# Fitting a nanobody to a ferredoxin subunit

How does a binder cover a small hydrophobic patch when charged side chains lie all around it? Burying phenylalanine and proline is generally favorable, but nearby lysines, carboxylates and backbone groups need new partners for any water they lose. That is the problem at this site on the non-heme iron oxygenase ferredoxin subunit from an Anaerolineae bacterium.

Target sequence: MIQRIKVAKVHQVKPGQSRFVQVDGHAVALFNIDGIYFGLDNTCPHSRGPLSEGRLSGNKITCPWHGAQFEVPTGKCLAGPATEDVKTYSVHVENDSIFIEVP

Starting nanobody: QVQLVESGGGLVQAGGSLRLSCAASGSISGILFMGWYRQAPGKQRELVAAIHNNGNTYYADSVKGRFTISRDNAKNTVYLQMNSLKPGDTAVYYCNLRLRRGDRNYDYWGQGTQVTVSS

Folding the sequences together gives this model.
Amino acid sequence: MIQRIKVAKVHQVKPGQSRFVQVDGHAVALFNIDGIYFGLDNTCPHSRGPLSEGRLSGNKITCPWHGAQFEVPTGKCLAGPATEDVKTYSVHVENDSIFIEVP
Amino acid sequence: QVQLVESGGGLVQAGGSLRLSCAASGSISGILFMGWYRQAPGKQRELVAAIHNNGNTYYADSVKGRFTISRDNAKNTVYLQMNSLKPGDTAVYYCNLRLRRGDRNYDYWGQGTQVTVSS
Repeated sequence: MIQRIKVAKVHQVKPGQSRFVQVDGHAVALFNIDGIYFGLDNTCPHSRGPLSEGRLSGNKITCPWHGAQFEVPTGKCLAGPATEDVKTYSVHVENDSIFIEVP
Repeated sequence: QVQLVESGGGLVQAGGSLRLSCAASGSISGILFMGWYRQAPGKQRELVAAIHNNGNTYYADSVKGRFTISRDNAKNTVYLQMNSLKPGDTAVYYCNLRLRRGDRNYDYWGQGTQVTVSS
């Protein structure tokens, strides 16, 4: 039912970086915030902009298309034009490999 | 149908410690994360710490090494152990719980507990 799929090595996503990954048909934005990894749906709920290509500042990601802002650890929408939160994915690190849980 | 009750706030001298508790009651299956936010006068509410269902934790830079979030699954309670408190930690602390049911997320917030750190 729930799968854990390897998507990257820890050195491939350095602190302050984000990376697009495709995980069993799910488009995920993977973020490294101070050595802790978080995953959000890569599709901004406003106009489907790619969150992995946005600006990561602290724990906030700003969508590159219209500037909607989200709290990365929780997916909560912090600033419009988006009005909806972003789906989160569980991220695990084992033996320098990064895994994402998908249904 | 979910209630969160914070406790453990109060007045403490700089360098002291407090432990906040947040007890969840009601229909609480499907937890995605529990966490603590704080809001100081004149400032925006900020995420302080979160603990996700998979056990991953997040801490704001301003509290790393001093604060520890933990969860007691049997009591459906999340804790924030706050050590080496500074006047800048003065704020109202709010517990947050997010549930997922089907396709929908539900956020619940506590009423807040005041933490005041005197110099």

All structures and binding effects here are computed, and none has been checked by experiment. Each variant is built from and compared with the reference, the best design so far. Numbering runs sequentially along each chain, and residues belong to the nanobody unless marked as the target's.

## Alanine in place of Phe33, phenylalanine in place of His52

Phe33 in CDR1 rests against target Thr74 and Lys76. His52 in CDR2 meets target Phe38 and hydrogen-bonds to the backbone of target Pro73. What happens when one ring goes and the other becomes nonpolar?

The variant ranks far lower, and its position on the target is uncertain. This pair alone cannot show which mutation is responsible.

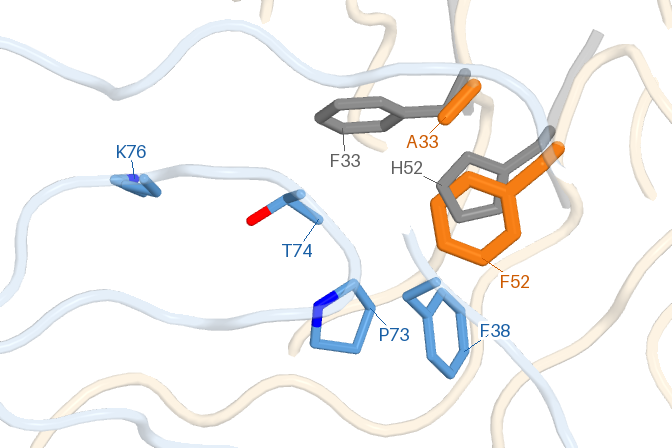
Ala33 and Phe52 near target Phe38, Pro73, Thr74 and Lys76, with old side chains gray, new ones orange and target residues blue. Throughout, dashed lines are the polar contacts of just the one model drawn; some don't hold up in repeat predictions, and the text doesn't count them.

## Valine in place of His52, serine in place of Arg98

Arg98 in CDR3 forms a salt bridge with target Asp85 and hydrogen-bonds to the backbone of target Thr74. Can smaller residues replace both it and the histidine against target Phe38?

Predicted affinity is much lower. No reliable binding arrangement emerges, perhaps because the shorter side chains cannot reach the old partners.

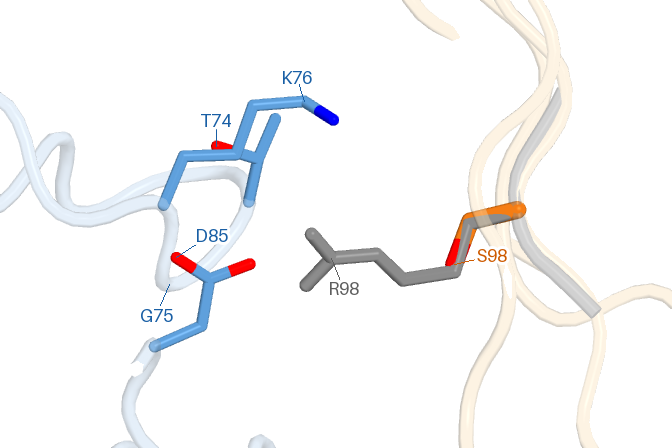
Serine in place of Arg98, overlaid on the reference pose near target Thr74, Lys76 and Asp85.

## Aspartate in place of Asn54

Asn54 in CDR2 hydrogen-bonds to the backbone of target Val91. How does an acid of nearly the same shape compare?

It is predicted to diminish binding sharply, leaving no dependable model of the complex. Asparagine's amide can donate a hydrogen bond and aspartate's carboxylate cannot, which may explain the loss.

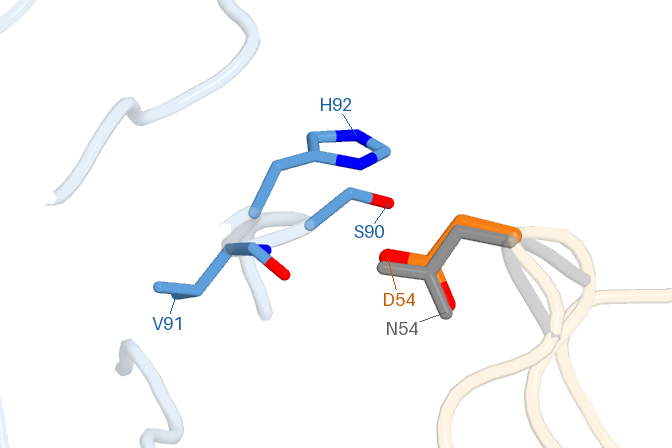
Aspartate in place of Asn54, overlaid on the reference pose near target Ser90, Val91 and His92.

## Isoleucine in place of Asp107

Asp107 in CDR3 pairs with target Lys76 but also sits near the like charge of target Asp85. Is a neutral, hydrophobic residue preferable?

This variant ranks far lower and cannot be placed with confidence. The attraction may outweigh the repulsion, or isoleucine may simply suit these charged surroundings poorly.

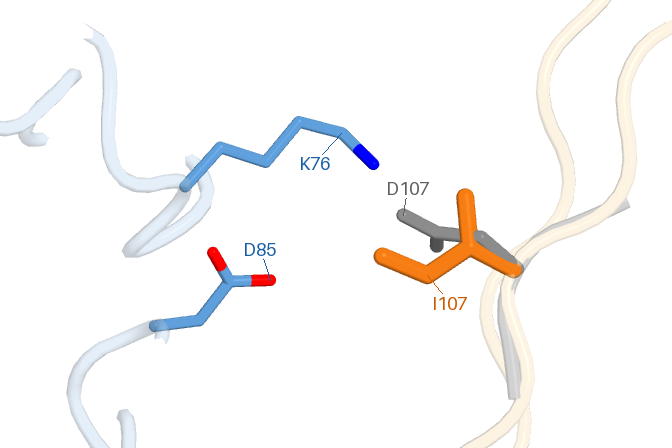
Isoleucine in place of Asp107, overlaid on the reference pose near target Lys76 and Asp85.

## Phenylalanine in place of His52

His52 touches target Phe38 and bonds to the backbone of target Pro73. What does phenylalanine do here when Phe33 stays?

It is predicted to boost binding, and the variant becomes the reference. Phe52 gives up the hydrogen bond but lies against both target Phe38 and Pro73, suggesting that this patch favors a nonpolar ring. The result also points to Ala33 as the liability in the first variant.

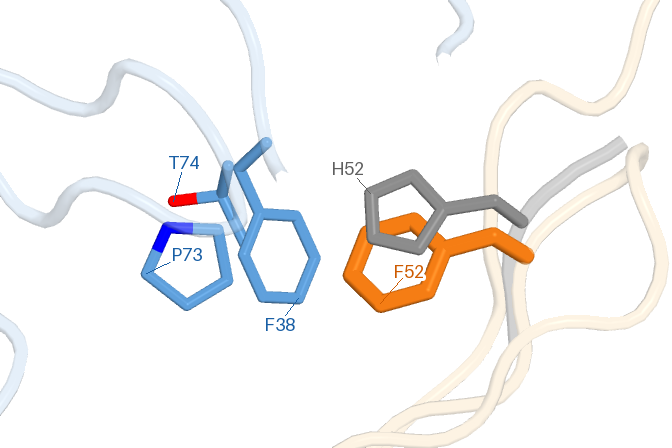
Phenylalanine in place of His52, beside target Phe38, Pro73 and Thr74.

## Leucine in place of Phe33, glycine in place of Arg98

Both original residues contact target Thr74 and Lys76, and Arg98 also pairs with target Asp85. Does trimming them suit this surface?

The pair is predicted to be very harmful. Leu33 retains only target Thr74, and Gly98 makes no lasting contact. Framework Trp109 now reaches target Lys76, apparently too little to offset the lost packing and salt bridge.

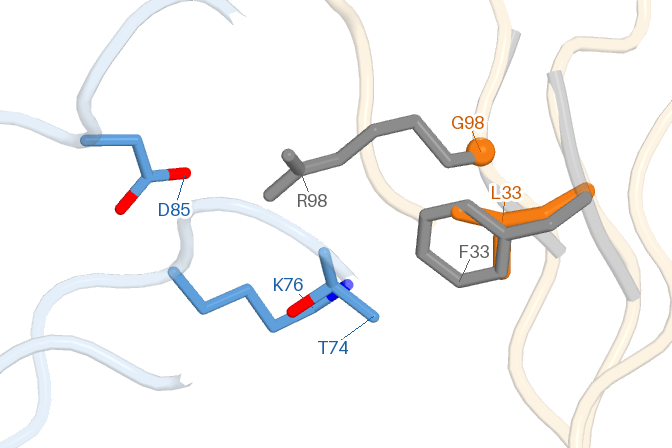
Leu33 and Gly98 with target Thr74, Lys76 and Asp85.

## Tyrosine in place of Asn54

In the reference, Asn54 hydrogen-bonds to target Ser90 and the backbone of target Val91. Would a broad aromatic ring serve instead?

Predicted affinity is lower. Tyr54 leans on target Ser90 and His92, but the hydrogen bonds disappear. Together with the aspartate result, this suggests that the small, neutral amide matters.

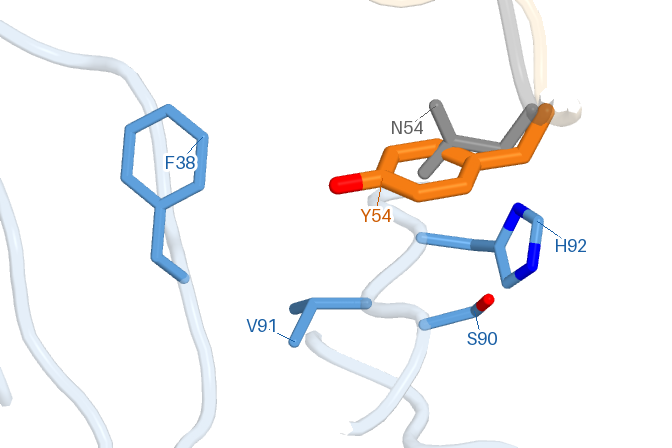
Tyrosine in place of Asn54, beside target Ser90, Val91 and His92.

## Arginine in place of Tyr58

Tyr58 in CDR2 covers target Phe38, Asn59 and Pro73 and hydrogen-bonds to that asparagine. Can arginine, another hydrogen-bond donor, take over?

The variant ranks much lower, with no trustworthy placement on the target. A flexible, charged chain probably cannot reproduce tyrosine's flat packing surface.

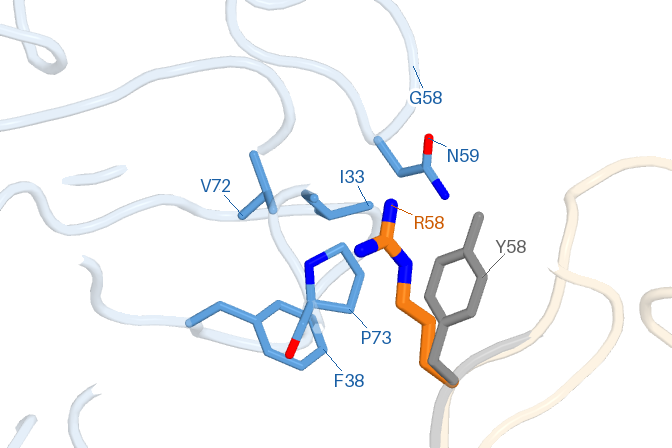
Arginine in place of Tyr58, overlaid on the reference pose near target Phe38, Asn59 and Pro73.

## Aspartate in place of Asn56, leucine in place of Asp107

Asn56 in CDR2 only grazes target Ile36, Tyr37 and Val91, while Asp107 pairs with target Lys76. What comes of moving a negative charge between these loops?

The mutations are predicted to diminish binding greatly, and the new contacts cannot be read reliably. Leucine may repeat isoleucine's problem at 107, although Asp56 could contribute.

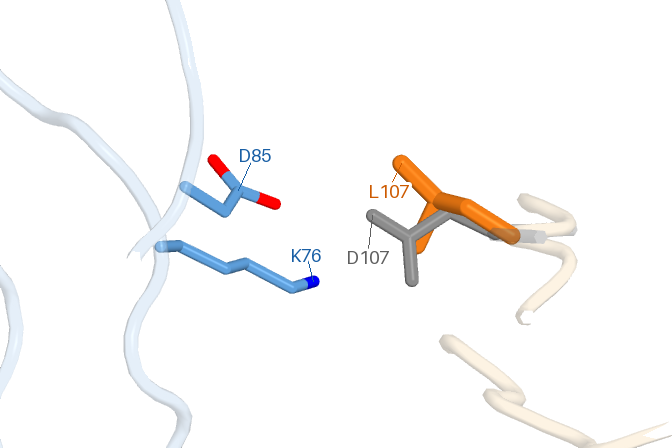
Leucine in place of Asp107, overlaid on the reference pose near target Lys76 and Asp85.

## Arginine in place of Phe52

Phe52 lies against target Phe38 and Pro73. Arginine can stack on aromatic rings, so how does it fare here?

It ranks far lower, and the modeled complex is poorly defined. Burying a charge against this patch probably costs more than stacking could return.

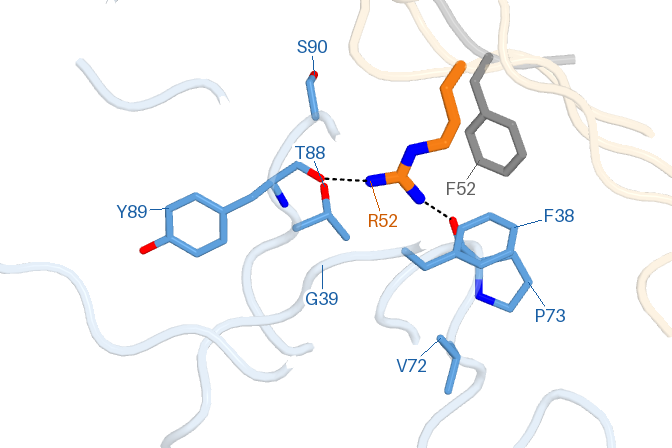
Arginine in place of Phe52, with target Phe38, Pro73, Thr88 and Ser90.

## Phenylalanine in place of Ile31, glutamine in place of Asn56

Ile31 in CDR1 has no consistent target contact, and Asn56 just brushes target Ile36, Tyr37 and Val91. Does enlarging both make a difference?

Predicted affinity is higher, so both mutations enter the reference. Gln56 settles against target Ile36, Phe31 still has no steady partner, and Asp107 loses its salt bridge to target Lys76. Glutamine's extra reach is a plausible reason for the gain, but neither mutation is tested alone.

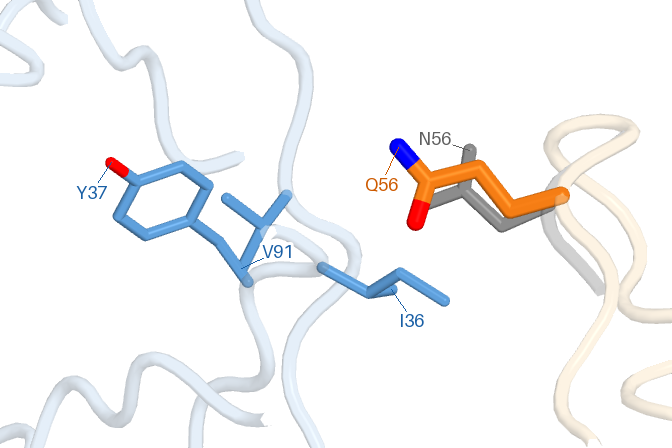
Glutamine in place of Asn56, beside target Ile36, Tyr37 and Val91.

## Tyrosine in place of Phe52, lysine in place of Arg98

Phe52 covers target Phe38 and Pro73, while Arg98 engages target Thr74, Lys76 and Asp85. Are their close chemical relatives interchangeable with them?

The variant ranks lower. Tyr52 stays on target Phe38 but trades packing for a backbone hydrogen bond at target Pro73. Lys98 keeps the bond to target Thr74 and loses the salt bridge to target Asp85. Elsewhere, contacts form with target Thr74 and Ser90, while binder Phe33, Tyr37 and Asn96 release target Lys76, apparently a poor exchange.

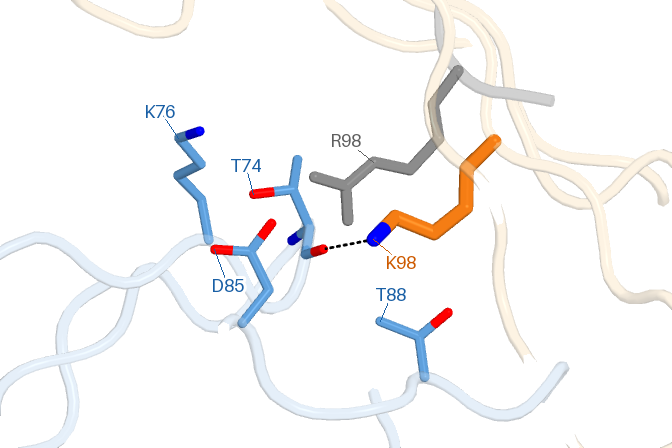
Lysine in place of Arg98, with target Thr74, Lys76 and Asp85.

## Tryptophan in place of Phe52

With phenylalanine resting on target Phe38 and Pro73, what does a larger ring bring?

Tryptophan is predicted to be harmful. It touches the same partners, and Asp107 regains target Lys76, but Asn54 loses its backbone bond to target Val91. The extra bulk may nudge CDR2 out of position.

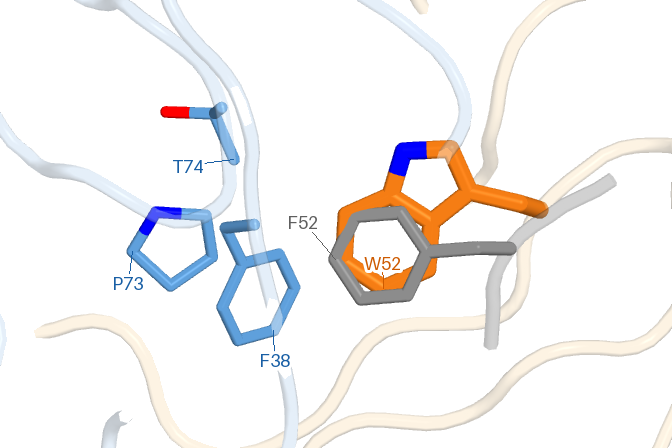
Tryptophan in place of Phe52, beside target Phe38, Pro73 and Thr74.

## Aspartate in place of Asn105

Asn105 in CDR3 makes no persistent contact with the target. Does a charge here matter?

The mutation is predicted to be helpful and joins the reference. Asp105 has no steady target partner either, yet Asn53 now hydrogen-bonds to target Ser90, and Arg100 meets target Lys87 and bonds to the backbone of target Thr88. Arg98 stops packing against target Lys76. The effect seems indirect, perhaps through loop shape or overall charge.

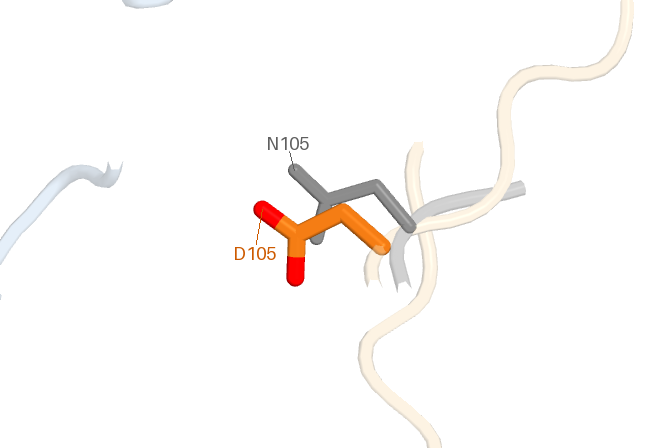
Aspartate in place of Asn105, with no target residue near enough to draw.

## Tryptophan in place of Asn96, lysine in place of Arg98

Asn96 in CDR3 hydrogen-bonds to target Lys76, and Arg98 links target Thr74 and Asp85. How do a bulky ring and a different cation compare?

Predicted affinity is far lower. Trp96 presses on target Thr74, Lys98 only skims target Thr74 and Asp85, and Trp109 leaves target Lys76. Disruption of this polar network is the likely cause, with each mutation's share unknown.

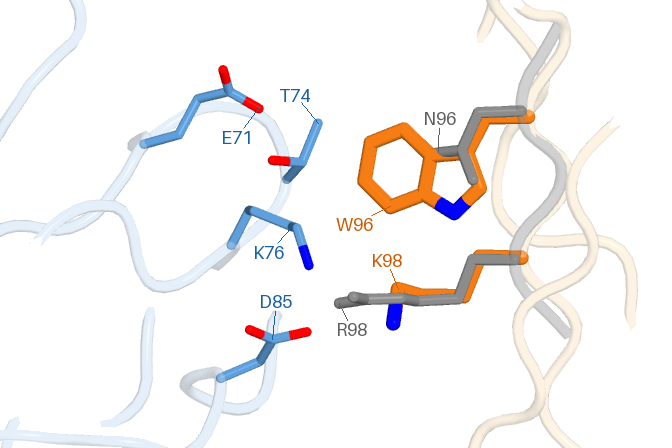
Trp96 and Lys98 with target Glu71, Thr74, Lys76 and Asp85.

## Glutamate in place of Arg100, tyrosine in place of Asp107

Arg100 in CDR3 bonds to the backbone of target Thr88 while lying against target Lys87. Asp107, again paired with target Lys76 in this reference, sits near target Asp85. What follows from removing both like-charge encounters?

The variant ranks far lower. Glu100 forms a salt bridge with target Lys87 and Tyr107 hydrogen-bonds to target Asp85, but the old links to target Thr88 and Lys76 vanish, as does Arg98's salt bridge. The new pairings appear to be worth less than those they displace.

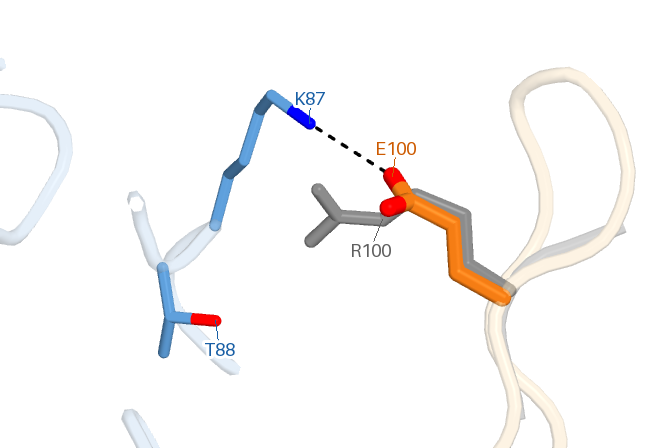
Glutamate in place of Arg100, beside target Lys87 and Thr88.

## Valine in place of Phe52

Phe52 spans target Phe38 and Pro73. Is a smaller hydrophobic side chain enough?

Valine is predicted to diminish binding severely. It makes only glancing contact with target Phe38, suggesting that this position needs reach as well as nonpolar character.

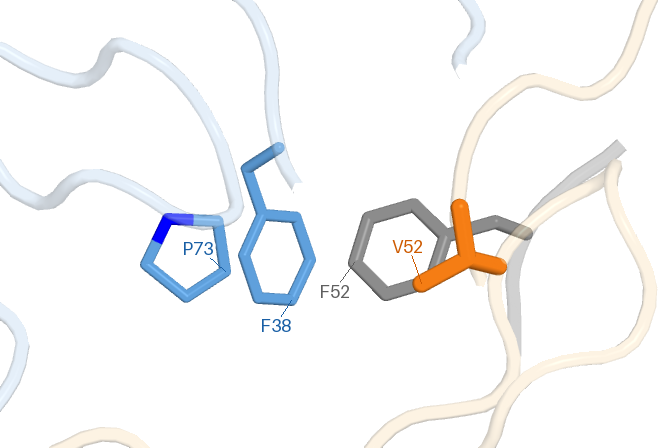
Valine in place of Phe52, with target Phe38 and Pro73.

## Serine in place of Asn53

Asn53 in CDR2 hydrogen-bonds to target Ser90. What does shortening it do?

The mutation is predicted to be harmless, ranking about level, and the reference keeps asparagine. Ser53 scarcely reaches target Ser90, so that hydrogen bond probably contributes little.

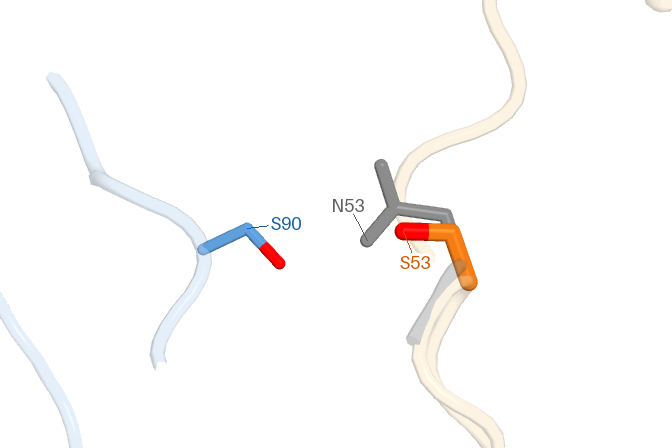
Serine in place of Asn53, with target Ser90.

## The resulting design

The best design overall carries phenylalanine in place of both Ile31 and His52, glutamine in place of Asn56 and aspartate in place of Asn105. It ranks far higher than the start, and its interface is modeled with confidence.

Final nanobody: QVQLVESGGGLVQAGGSLRLSCAASGSISGFLFMGWYRQAPGKQRELVAAIFNNGQTYYADSVKGRFTISRDNAKNTVYLQMNSLKPGDTAVYYCNLRLRRGDRDYDYWGQGTQVTVSS

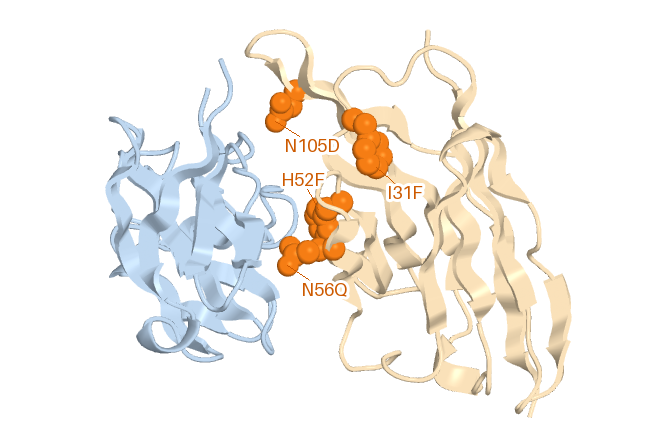
The whole final complex, with the target pale blue, the nanobody pale orange and the side chains that differ from the start as orange spheres.

## What this target wants from a binder

The predictions favor aromatic cover for target Phe38 and Pro73, supplied by Phe52 and Tyr58. At 52, phenylalanine outranks the more polar histidine and the larger tryptophan, and far outranks valine. Arginine is strongly disfavored at either position.

Around that patch, they favor phenylalanine at 33 against target Thr74 and a small neutral amide at 54 for the backbone of target Val91. In CDR3, Asp107 and Asn96 meet target Lys76, Arg98 pairs with target Asp85, and Arg100 reaches the backbone of target Thr88, although the evidence for 96, 98 and 100 comes only from paired mutations. Framework Tyr37 and Leu47 contact target Glu71, and Lys64 pairs with target Asp34, but their importance is untested.

The predictions argue against shrinking the central side chains, making 107 hydrophobic, or giving up established polar contacts to relieve nearby like charges. They leave more room at the edges, where Phe31 with Gln56, and separately Asp105, raise predicted affinity with little direct contact.